The starting design is an antibody Fv modeled against a LytTR family transcriptional regulator from Eubacteriales, possibly a single domain of that protein. Its heavy chain lies along a target strand and the neighboring helices, while its light chain meets a second strand and a loop. Every structure and every effect of an edit described here comes from computation, not measurement.

Target sequence: MQVEVKIDENVKDPKIIIVADKMTDEIGALVQSLSASYPKVIAGFSGDEVRLLEESEIVRIYAANQKVYAQTAKREYILRPRLYELEERLNKRLFVRISNSEIINLKKIVRLDLSMSGTICVELNNHTTAYVSRRYVTKIKQALGI

Starting design: VH: QVQLQQPGTDLVKPGASVKLSCKASGYGIKFLTMHWVKQRPGQGLEWIGNIFLILGDTNQNEKFKNKATLTVDKSSSTAYMHLSSLTSEDSAVYYCAIGSGKLEYWGQGTTLTVSS VL: DIVMTQSQKFMSTSVGDRVSVTCKASQNVNKYVAWYQQKPGQSPKALIYSASNRYSGVPDRFTGSGSGTDFTLTISDVQSEDLTEYFCEQYYDEPYTFGGGTKLEIK

A model of the two together, with the target as the first chain:
């Protein structure tokens, strides 16, 4: 496999191009290795501080007061993307929208309460409680495999 | 009413592996998180990790990342903890417990003895 | 890791007395502290969660208090069955950690 690096002052974001006549097991393994080396991160703002948040540390994301917030285990950050942009960008195996104003990380759930009232109460590992609005109950059930 | 069933004792040789079980029963048990806790004789309690029973997602104390592996058989509601490379320091009572971090329901514990 | 310290390993008391078991966290854990009772040869039994809330079936003589770093389990009108061991736990942040235990003894 030949490796070439081309520097172009007009390129804003670097990209990797694999040129081959067909998909092979070796190419599939290379793509997987590259994806594992560049995990998705989201810029979070807290006062004058900027931090790159990994998806694995985000517990929930919510909209309030015309801002979008991400909660980690210990801190809260302002995000610049809108909630619908985050819903499309985030790993759909990990994140599910539960209302017009909230997205949660499925790996941070410690308890579900599926009461007969037609809603789902979700307890998260940062001691917050989230409520799935009626429109989103089917979506979270599908994400949980229930 | 949550109930947790654990085997009472297990005796193993140093260097071996063991798989401890905890069978959970009760209404809505699969929507809860199970924790594993170690207690050595005359010593306190150590949190090993947990597993969210419906998804099988785990969180572990870094101290145990190379010692313990947590899994669940969802069809039988039985959780397992695999302990590897056993030494005498692994001799302890191992509890399973149900809770969100506060541990509301506890199994009776499995006493593991590692002896040559 | 958050360290939970129960400074007294043993405390002497008498039936009918009031006794307080203390637990100190190495950093602020808000109210996310639980208390457990453990009799010899038995698994722990949950008494208190969120620093002050009793579980159903736990006698009123068990009272939890505190927040932040300092927590207390108070047993009023001590009964003979209360002369056993007590542990605190923080569940504010992983890894969850326990105090070293306090044994209540006669006298």
């Amino acid at each position: 496999m030949q490796v070439e690096v081309k520097i172009d002052e007009n390129v804003k974001d670097p990209k990797i191009i694999i040129v081959a006549d067909k998909m092979t097991d070796e190419i599939g393994a290379l793509v997987q290795s590259l994806s594992a080396s560049y995990p998705k991160v989201i810029a979070g703002f807290s006062g004058d501080e900027v931090r790159l948040l990994e998806e694995s540390e985000i517990v929930r994301i919510y909209a309030a007061n015309q801002k979008v917030y991400a909660q980690t285990a210990k801190r809260e950050y302002i995000l610049r993307p809108r909630l619908y942009e985050l819903e499309e960008r985030l790993n759909k195996r990990l994140f599910v929208r539960i209302s017009n104003s909230e997205i949660i990380n499925l790996k941070k759930i410690v308890r579900l309460d599926l009461s007969m009232s037609g809603t789902i109460c979700v307890e998260l590992n940062n001691h917050t409680t989230a409520y799935v609005s009626r429109r989103y109950v089917t979506k979270i059930k599908q994400a949980l495999g229930i | 009413q949550v109930q947790l069933q654990q085997p009472g004792t297990d005796l193993v040789k140093p260097g071996a592996s063991v798989k401890l079980s905890c069978k959970a029963s009760g209404y809505g048990i699969k929507f809860l998180t199970m924790h594993w806790v170690k207690q050595r004789p005359g010593q306190g309690l150590e949190w090993i990790g947990n597993i969210f029973l419906i998804l099988g997602d785990t969180n572990q104390n870094e101290k145990f990342k190379n010692k313990a592996t947590l899994t669940v058989d969802k069809s039988s509601s039985t959780a397992y903890m695999h302990l590897s490379s056993l030494t005498s320091e692994d001799s302890a009572v191992y509890y399973c417990a149900i809770g969100s971090g506060k541990l509301e329901y506890w199994g009776q514990g499995t006493t593991l003895t590692v002896s040559s | 890791d958050i360290v939970m310290t129960q400074s007294q390993k043993f405390m002497s008391t008498s039936v009918g007395d009031r006794v307080s078991v203390t637990c100190k966290a190495s950093q602020n854990v808000n109210k996310y502290v639980a208390w457990y009772q453990q009799k010899p040869g038995q698994s722990p039994k949950a008494l208190i969660y969120s620093a002050s809330n009793r579980y159903s079936g736990v006698p009123d003589r068990f009272t939890g208090s505190g927040s932040g770093t300092d927590f207390t389990l108070t047993i009023s009108d001590v009964q003979s069955e209360d002369l056993t061991e007590y542990f605190c736990e923080q569940y504010y942040d992983e890894p969850y950690t326990f105090g070293g235990g306090t044994k209540l003894e006669i006298k």

Numbering is sequential along each chain, not by an antibody scheme. In CDR-H1, heavy-chain F31 forms a backbone-to-backbone hydrogen bond with target L112 and rests against L112, L114 and I146. Heavy-chain L32 touches target R111, and heavy-chain T33 both contacts V110 and hydrogen-bonds to its backbone. In CDR-H2, heavy-chain F52, I54 and L55 cover a hydrophobic surface made of target L106, I109, V110, L112, L144 and I146, while heavy-chain D57 forms a salt bridge with K107. Heavy-chain S100, in CDR-H3, sits against target V110 and hydrogen-bonds to E123.

Light-chain Y32, Y91 and Y92 gather around target H127, and light-chain D93 pairs with target K74. Each round is compared with the baseline, the best design up to that point.

Round one is heavy-chain S100H. When it is modeled, the complex is strongly destabilized. The serine fits against target V110 and reaches E123, but the histidine variant has no reliable pose from which to read new contacts. The imidazole ring may be too bulky for this spot.

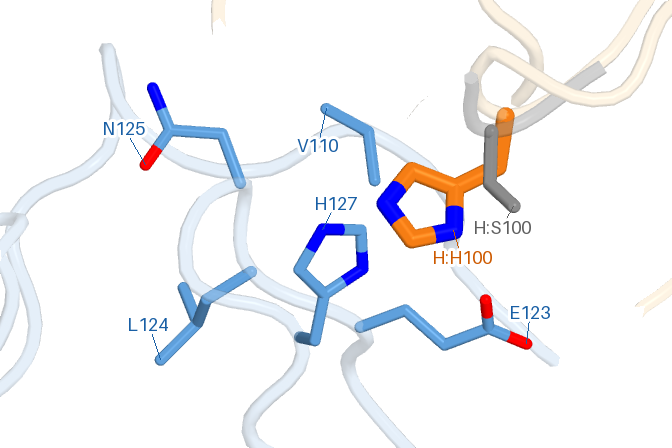
Heavy-chain S100H near target V110, E123 and H127, with the old side chain in gray, the new one in orange and target residues in blue. Dashes in these pictures mark polar contacts in a single prediction; a bond that most other predictions lack is treated as absent in the text.

Round two combines heavy-chain F52T and S100H, and the pair is predicted to be very detrimental to binding. Again the model cannot place the binder with confidence. Threonine would offer much less surface to target I109, V110 and L112 than the phenyl ring does, but S100H alone already does heavy damage, so the cost of F52T cannot be separated out.

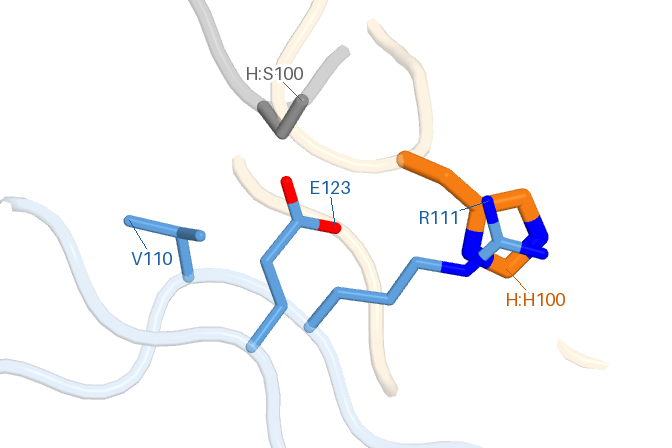
Heavy-chain S100H near target V110, R111 and E123, with the variant laid onto the earlier design's pose.

Round three makes heavy-chain L32N, and this binder shows a gain in predicted affinity over the baseline. The leucine leans on target R111, whereas the asparagine only grazes V110 and R111. Next door, heavy-chain T33 picks up a backbone-to-backbone hydrogen bond with V110. A smaller, polar residue may let CDR-H1 line up better with the target strand. L32N is carried forward, and in this new baseline heavy-chain S100 touches V110 without its bond to E123.

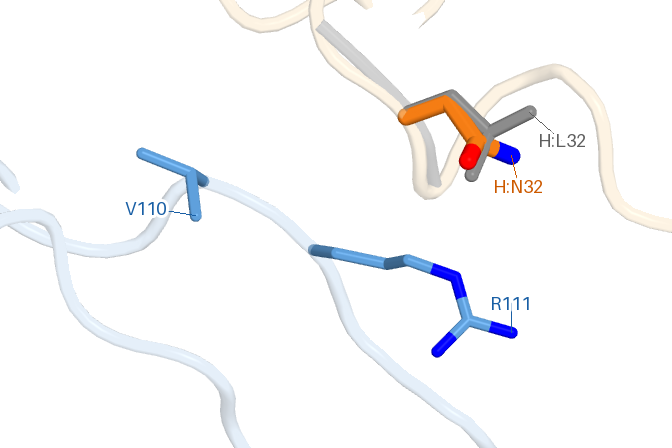
Heavy-chain L32N beside target V110 and R111.

Round four puts heavy-chain S100H on the new baseline, and predicted affinity drops steeply. This time there is a pose to inspect: the histidine keeps the contact with target V110, and also touches and hydrogen-bonds to E123. Those additions look favorable, so the contacts do not explain the loss.

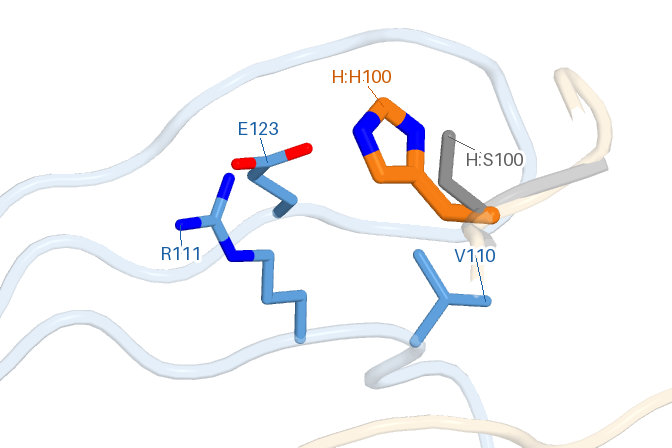
Heavy-chain S100H with target V110, R111 and E123.

Round five tests heavy-chain D57S, and the result is a predicted gain in binding over the baseline. Serine gives up the salt bridge with target K107 but still rests against that lysine, and heavy-chain L55 regains a contact with L106 that had lapsed. Exposed salt bridges often contribute little, because both charges are already well solvated. Here the smaller side chain may also help CDR-H2 settle against the helix. D57S joins the baseline.

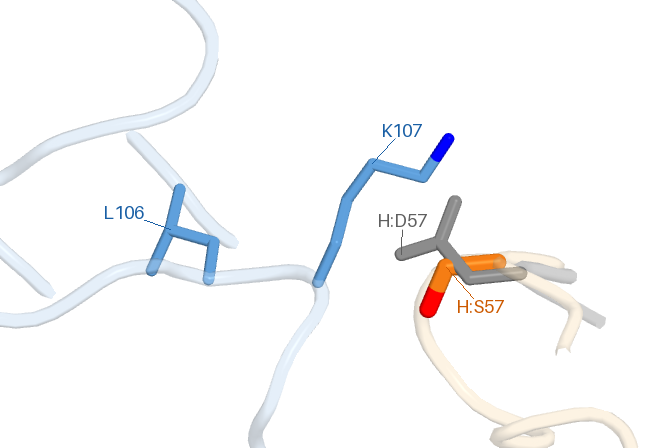
Heavy-chain D57S next to target L106 and K107.

Round six returns to heavy-chain S100H, now alongside N32 and S57, and the modeled complex is destabilized. The histidine touches target V110, as the serine does, and adds a hydrogen bond to E123. The penalty is less severe than before, but it has now appeared on three backgrounds. Fitting the ring here probably costs more than the bond returns.

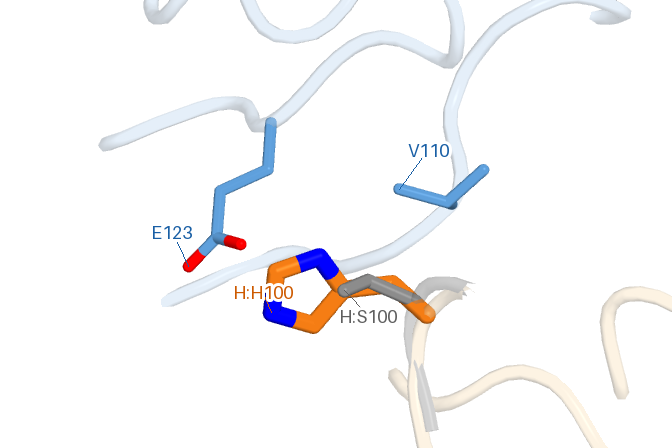
Heavy-chain S100H with target V110 and E123.

Round seven pairs heavy-chain L55Y with light-chain Y32R, a combination predicted to harm binding badly. The new tyrosine still contacts target L106 and L144, and the arginine still lies against H127. Elsewhere, light-chain Y92 loses its backbone hydrogen bond to H127, while heavy-chain S100 recovers its bond to E123. Either extra bulk against the helices or a charge in place of the ring beside H127 could be responsible, and this round cannot tell them apart.

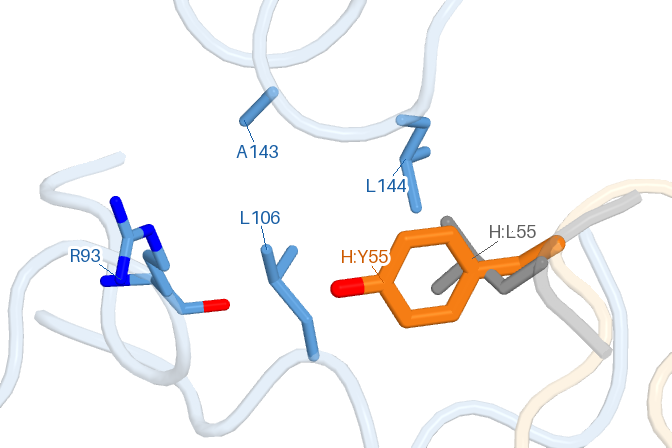
Heavy-chain L55Y among target R93, L106, A143 and L144.

Round eight makes light-chain Y32Q alone, and the binder shows a loss of predicted affinity relative to the baseline. Glutamine keeps the contact with target H127, so the difference presumably lies in the quality of that contact. A flat, rigid aromatic ring may suit the histidine better than a flexible polar chain, which would also fit the arginine variant.

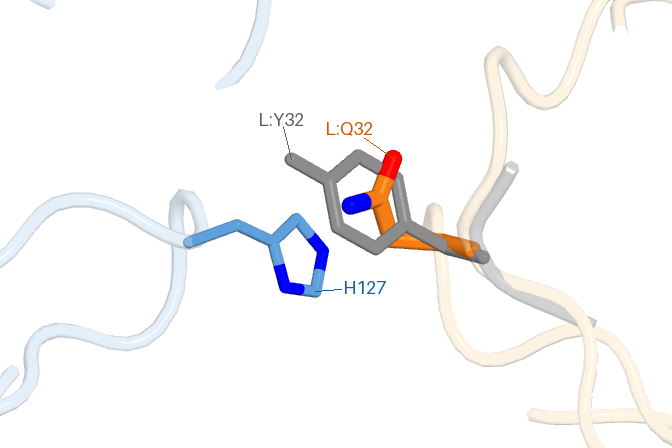
Light-chain Y32Q beside target H127.

Round nine brings heavy-chain F31L and S100R together, and computed affinity slips. The leucine preserves the backbone bond with target L112 and the contacts with L112 and L114. The arginine lies against target R111 instead of V110, and heavy-chain I54 gains a contact with L144. Putting one arginine beside another could be unfavorable, and the result fits a preference for a small residue at heavy-chain 100. The smaller side chain at 31 may contribute too, since neither edit is isolated.

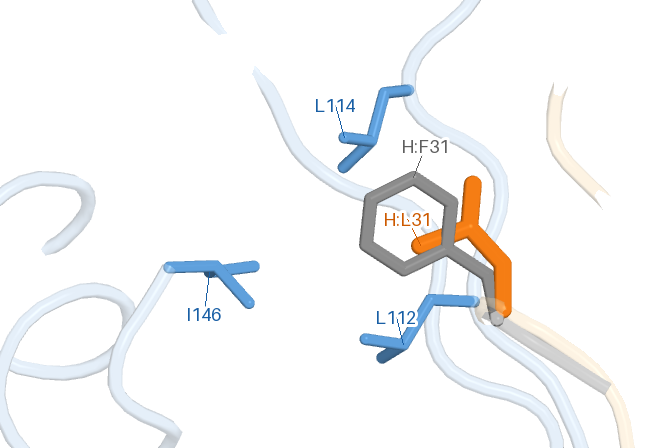
Heavy-chain F31L with target L112, L114 and I146.

Round ten examines light-chain Y96F in CDR-L3, and predicted binding is about level with the baseline. Neither ring makes a lasting contact with the target, so removing the hydroxyl seems to matter little. The baseline keeps its tyrosine.

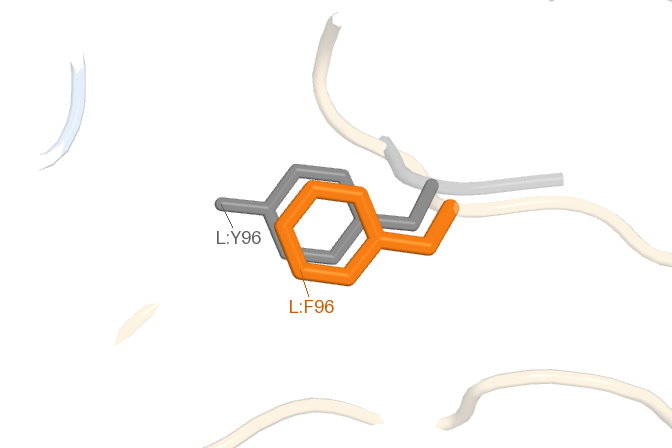
Light-chain Y96F, with no target residue close enough to draw.

Round eleven is light-chain V33L in CDR-L1, and when it is modeled the complex is essentially unaffected. Although this position follows light-chain Y32, neither valine nor leucine engages the target consistently. The extra carbon appears to be tolerated without helping, and the edit is not kept.

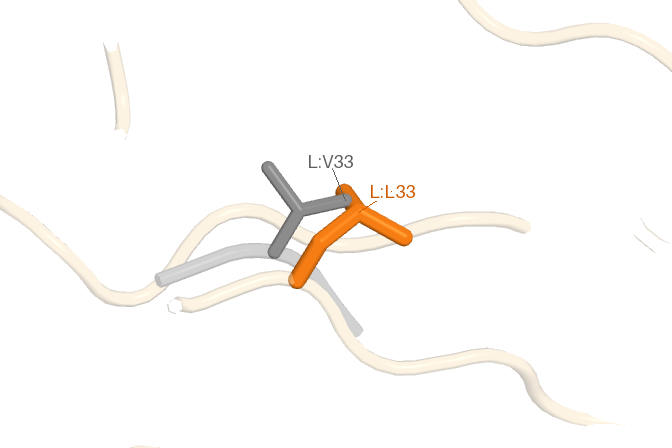
Light-chain V33L, with no target residue near enough to show.

Round twelve introduces heavy-chain L55K and S57K, which together are predicted to weaken binding greatly. At 55, the hydrophobic contacts with target L106 and L144 give way to a positive charge close to K107. At 57, the lysine finds no steady partner.

The pose also shifts. Heavy-chain F31 loses its backbone bond with target L112 and its contact with L114, and heavy-chain T33 no longer rests on V110. In their place, heavy-chain Y27 meets L114, F31 meets L144, and N32 hydrogen-bonds to the backbone of L112. Charge repulsion and lost hydrophobic burial plausibly push the binder out of register, though the share of each lysine is unknown.

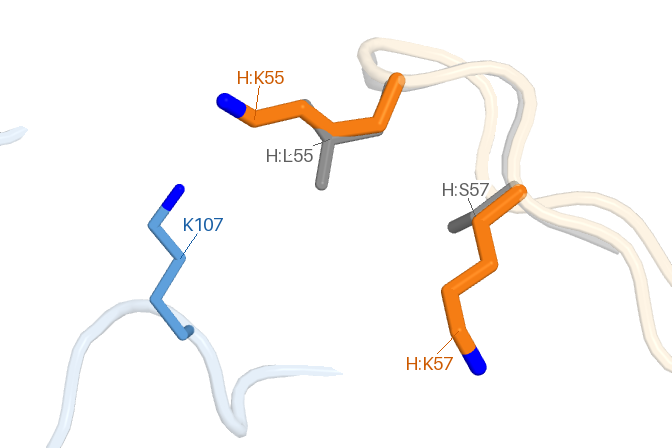
Heavy-chain L55K and S57K near target K107, with the old binder laid onto the new pose.

Round thirteen combines heavy-chain K30Q and I54L, and the binder shows higher predicted affinity than the baseline. Position 30 has no stable target contact with either side chain. At 54, isoleucine touches target I146, while leucine reaches both I146 and L144. Leucine branches farther from the backbone, which may fit this hydrophobic patch better, but removing the charge at 30 could also help. Both edits are carried forward.

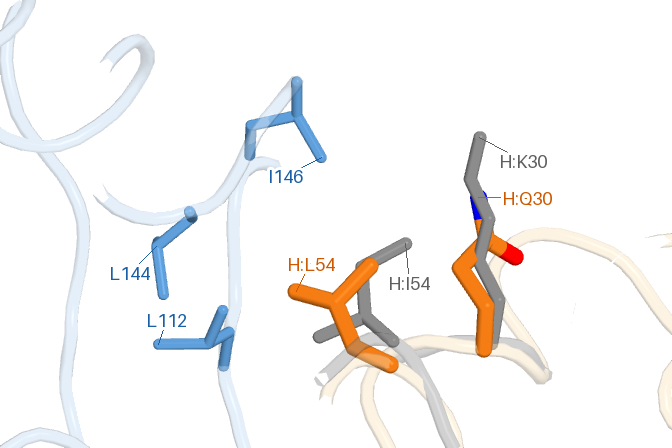
Heavy-chain I54L and K30Q, with target L112, L144 and I146.

Round fourteen makes heavy-chain F52V, and predicted affinity falls sharply. The phenyl ring spans target I109, V110 and L112, whereas valine only brushes I109. Heavy-chain T33 also loses its backbone-to-backbone bond with V110, and heavy-chain L55 loses L106. The ring therefore seems both to fill a hydrophobic site and to hold its neighbors in position, so F52 stays.

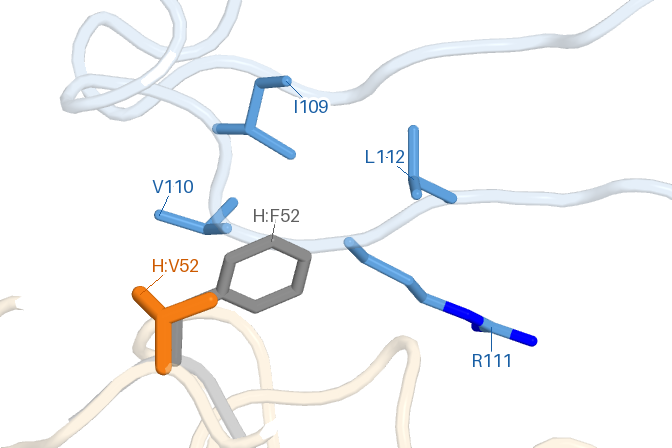
Heavy-chain F52V with target I109, V110, R111 and L112.

The best design overall is the one from round thirteen, carrying heavy-chain K30Q, L32N, I54L and D57S with an unchanged light chain. It is predicted to bind far better than the start, and its interface is modeled with confidence.

Final design: VH: QVQLQQPGTDLVKPGASVKLSCKASGYGIQFNTMHWVKQRPGQGLEWIGNIFLLLGSTNQNEKFKNKATLTVDKSSSTAYMHLSSLTSEDSAVYYCAIGSGKLEYWGQGTTLTVSS VL: DIVMTQSQKFMSTSVGDRVSVTCKASQNVNKYVAWYQQKPGQSPKALIYSASNRYSGVPDRFTGSGSGTDFTLTISDVQSEDLTEYFCEQYYDEPYTFGGGTKLEIK

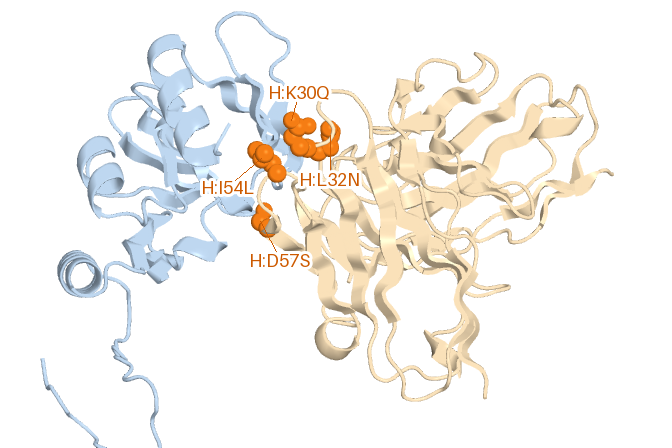
The whole final complex, with the target in pale blue, the binder in pale orange and the side chains that differ from the start as orange spheres.

For this target, the predictions favor a binder that pairs its backbone with the strand at V110 and L112 and covers the adjoining hydrophobic surface. Heavy-chain F31 and T33 provide the pairing, apparently helped by a modest polar residue, asparagine, at 32. Heavy-chain 52 needs a large hydrophobic side chain such as phenylalanine over target I109, V110 and L112. Leucines at heavy-chain 54 and 55 suit target L106, L144 and I146, although the evidence for both comes from paired edits.

Serine is favored at heavy-chain 57, where a salt bridge to target K107 is dispensable, and at heavy-chain 100 beside V110. On the light chain, the predictions support keeping tyrosine at 32 against target H127. The backbone bonds from light-chain Y91 and Y92 to H127 and the salt bridge from D93 to K74 persist, though those positions are never edited. Conservative swaps at light-chain 33 and 96 offer little.

The predictions argue against shrinking heavy-chain F52, putting a bulky residue at heavy-chain 100, placing lysines near target K107, or replacing light-chain Y32 with a flexible polar side chain.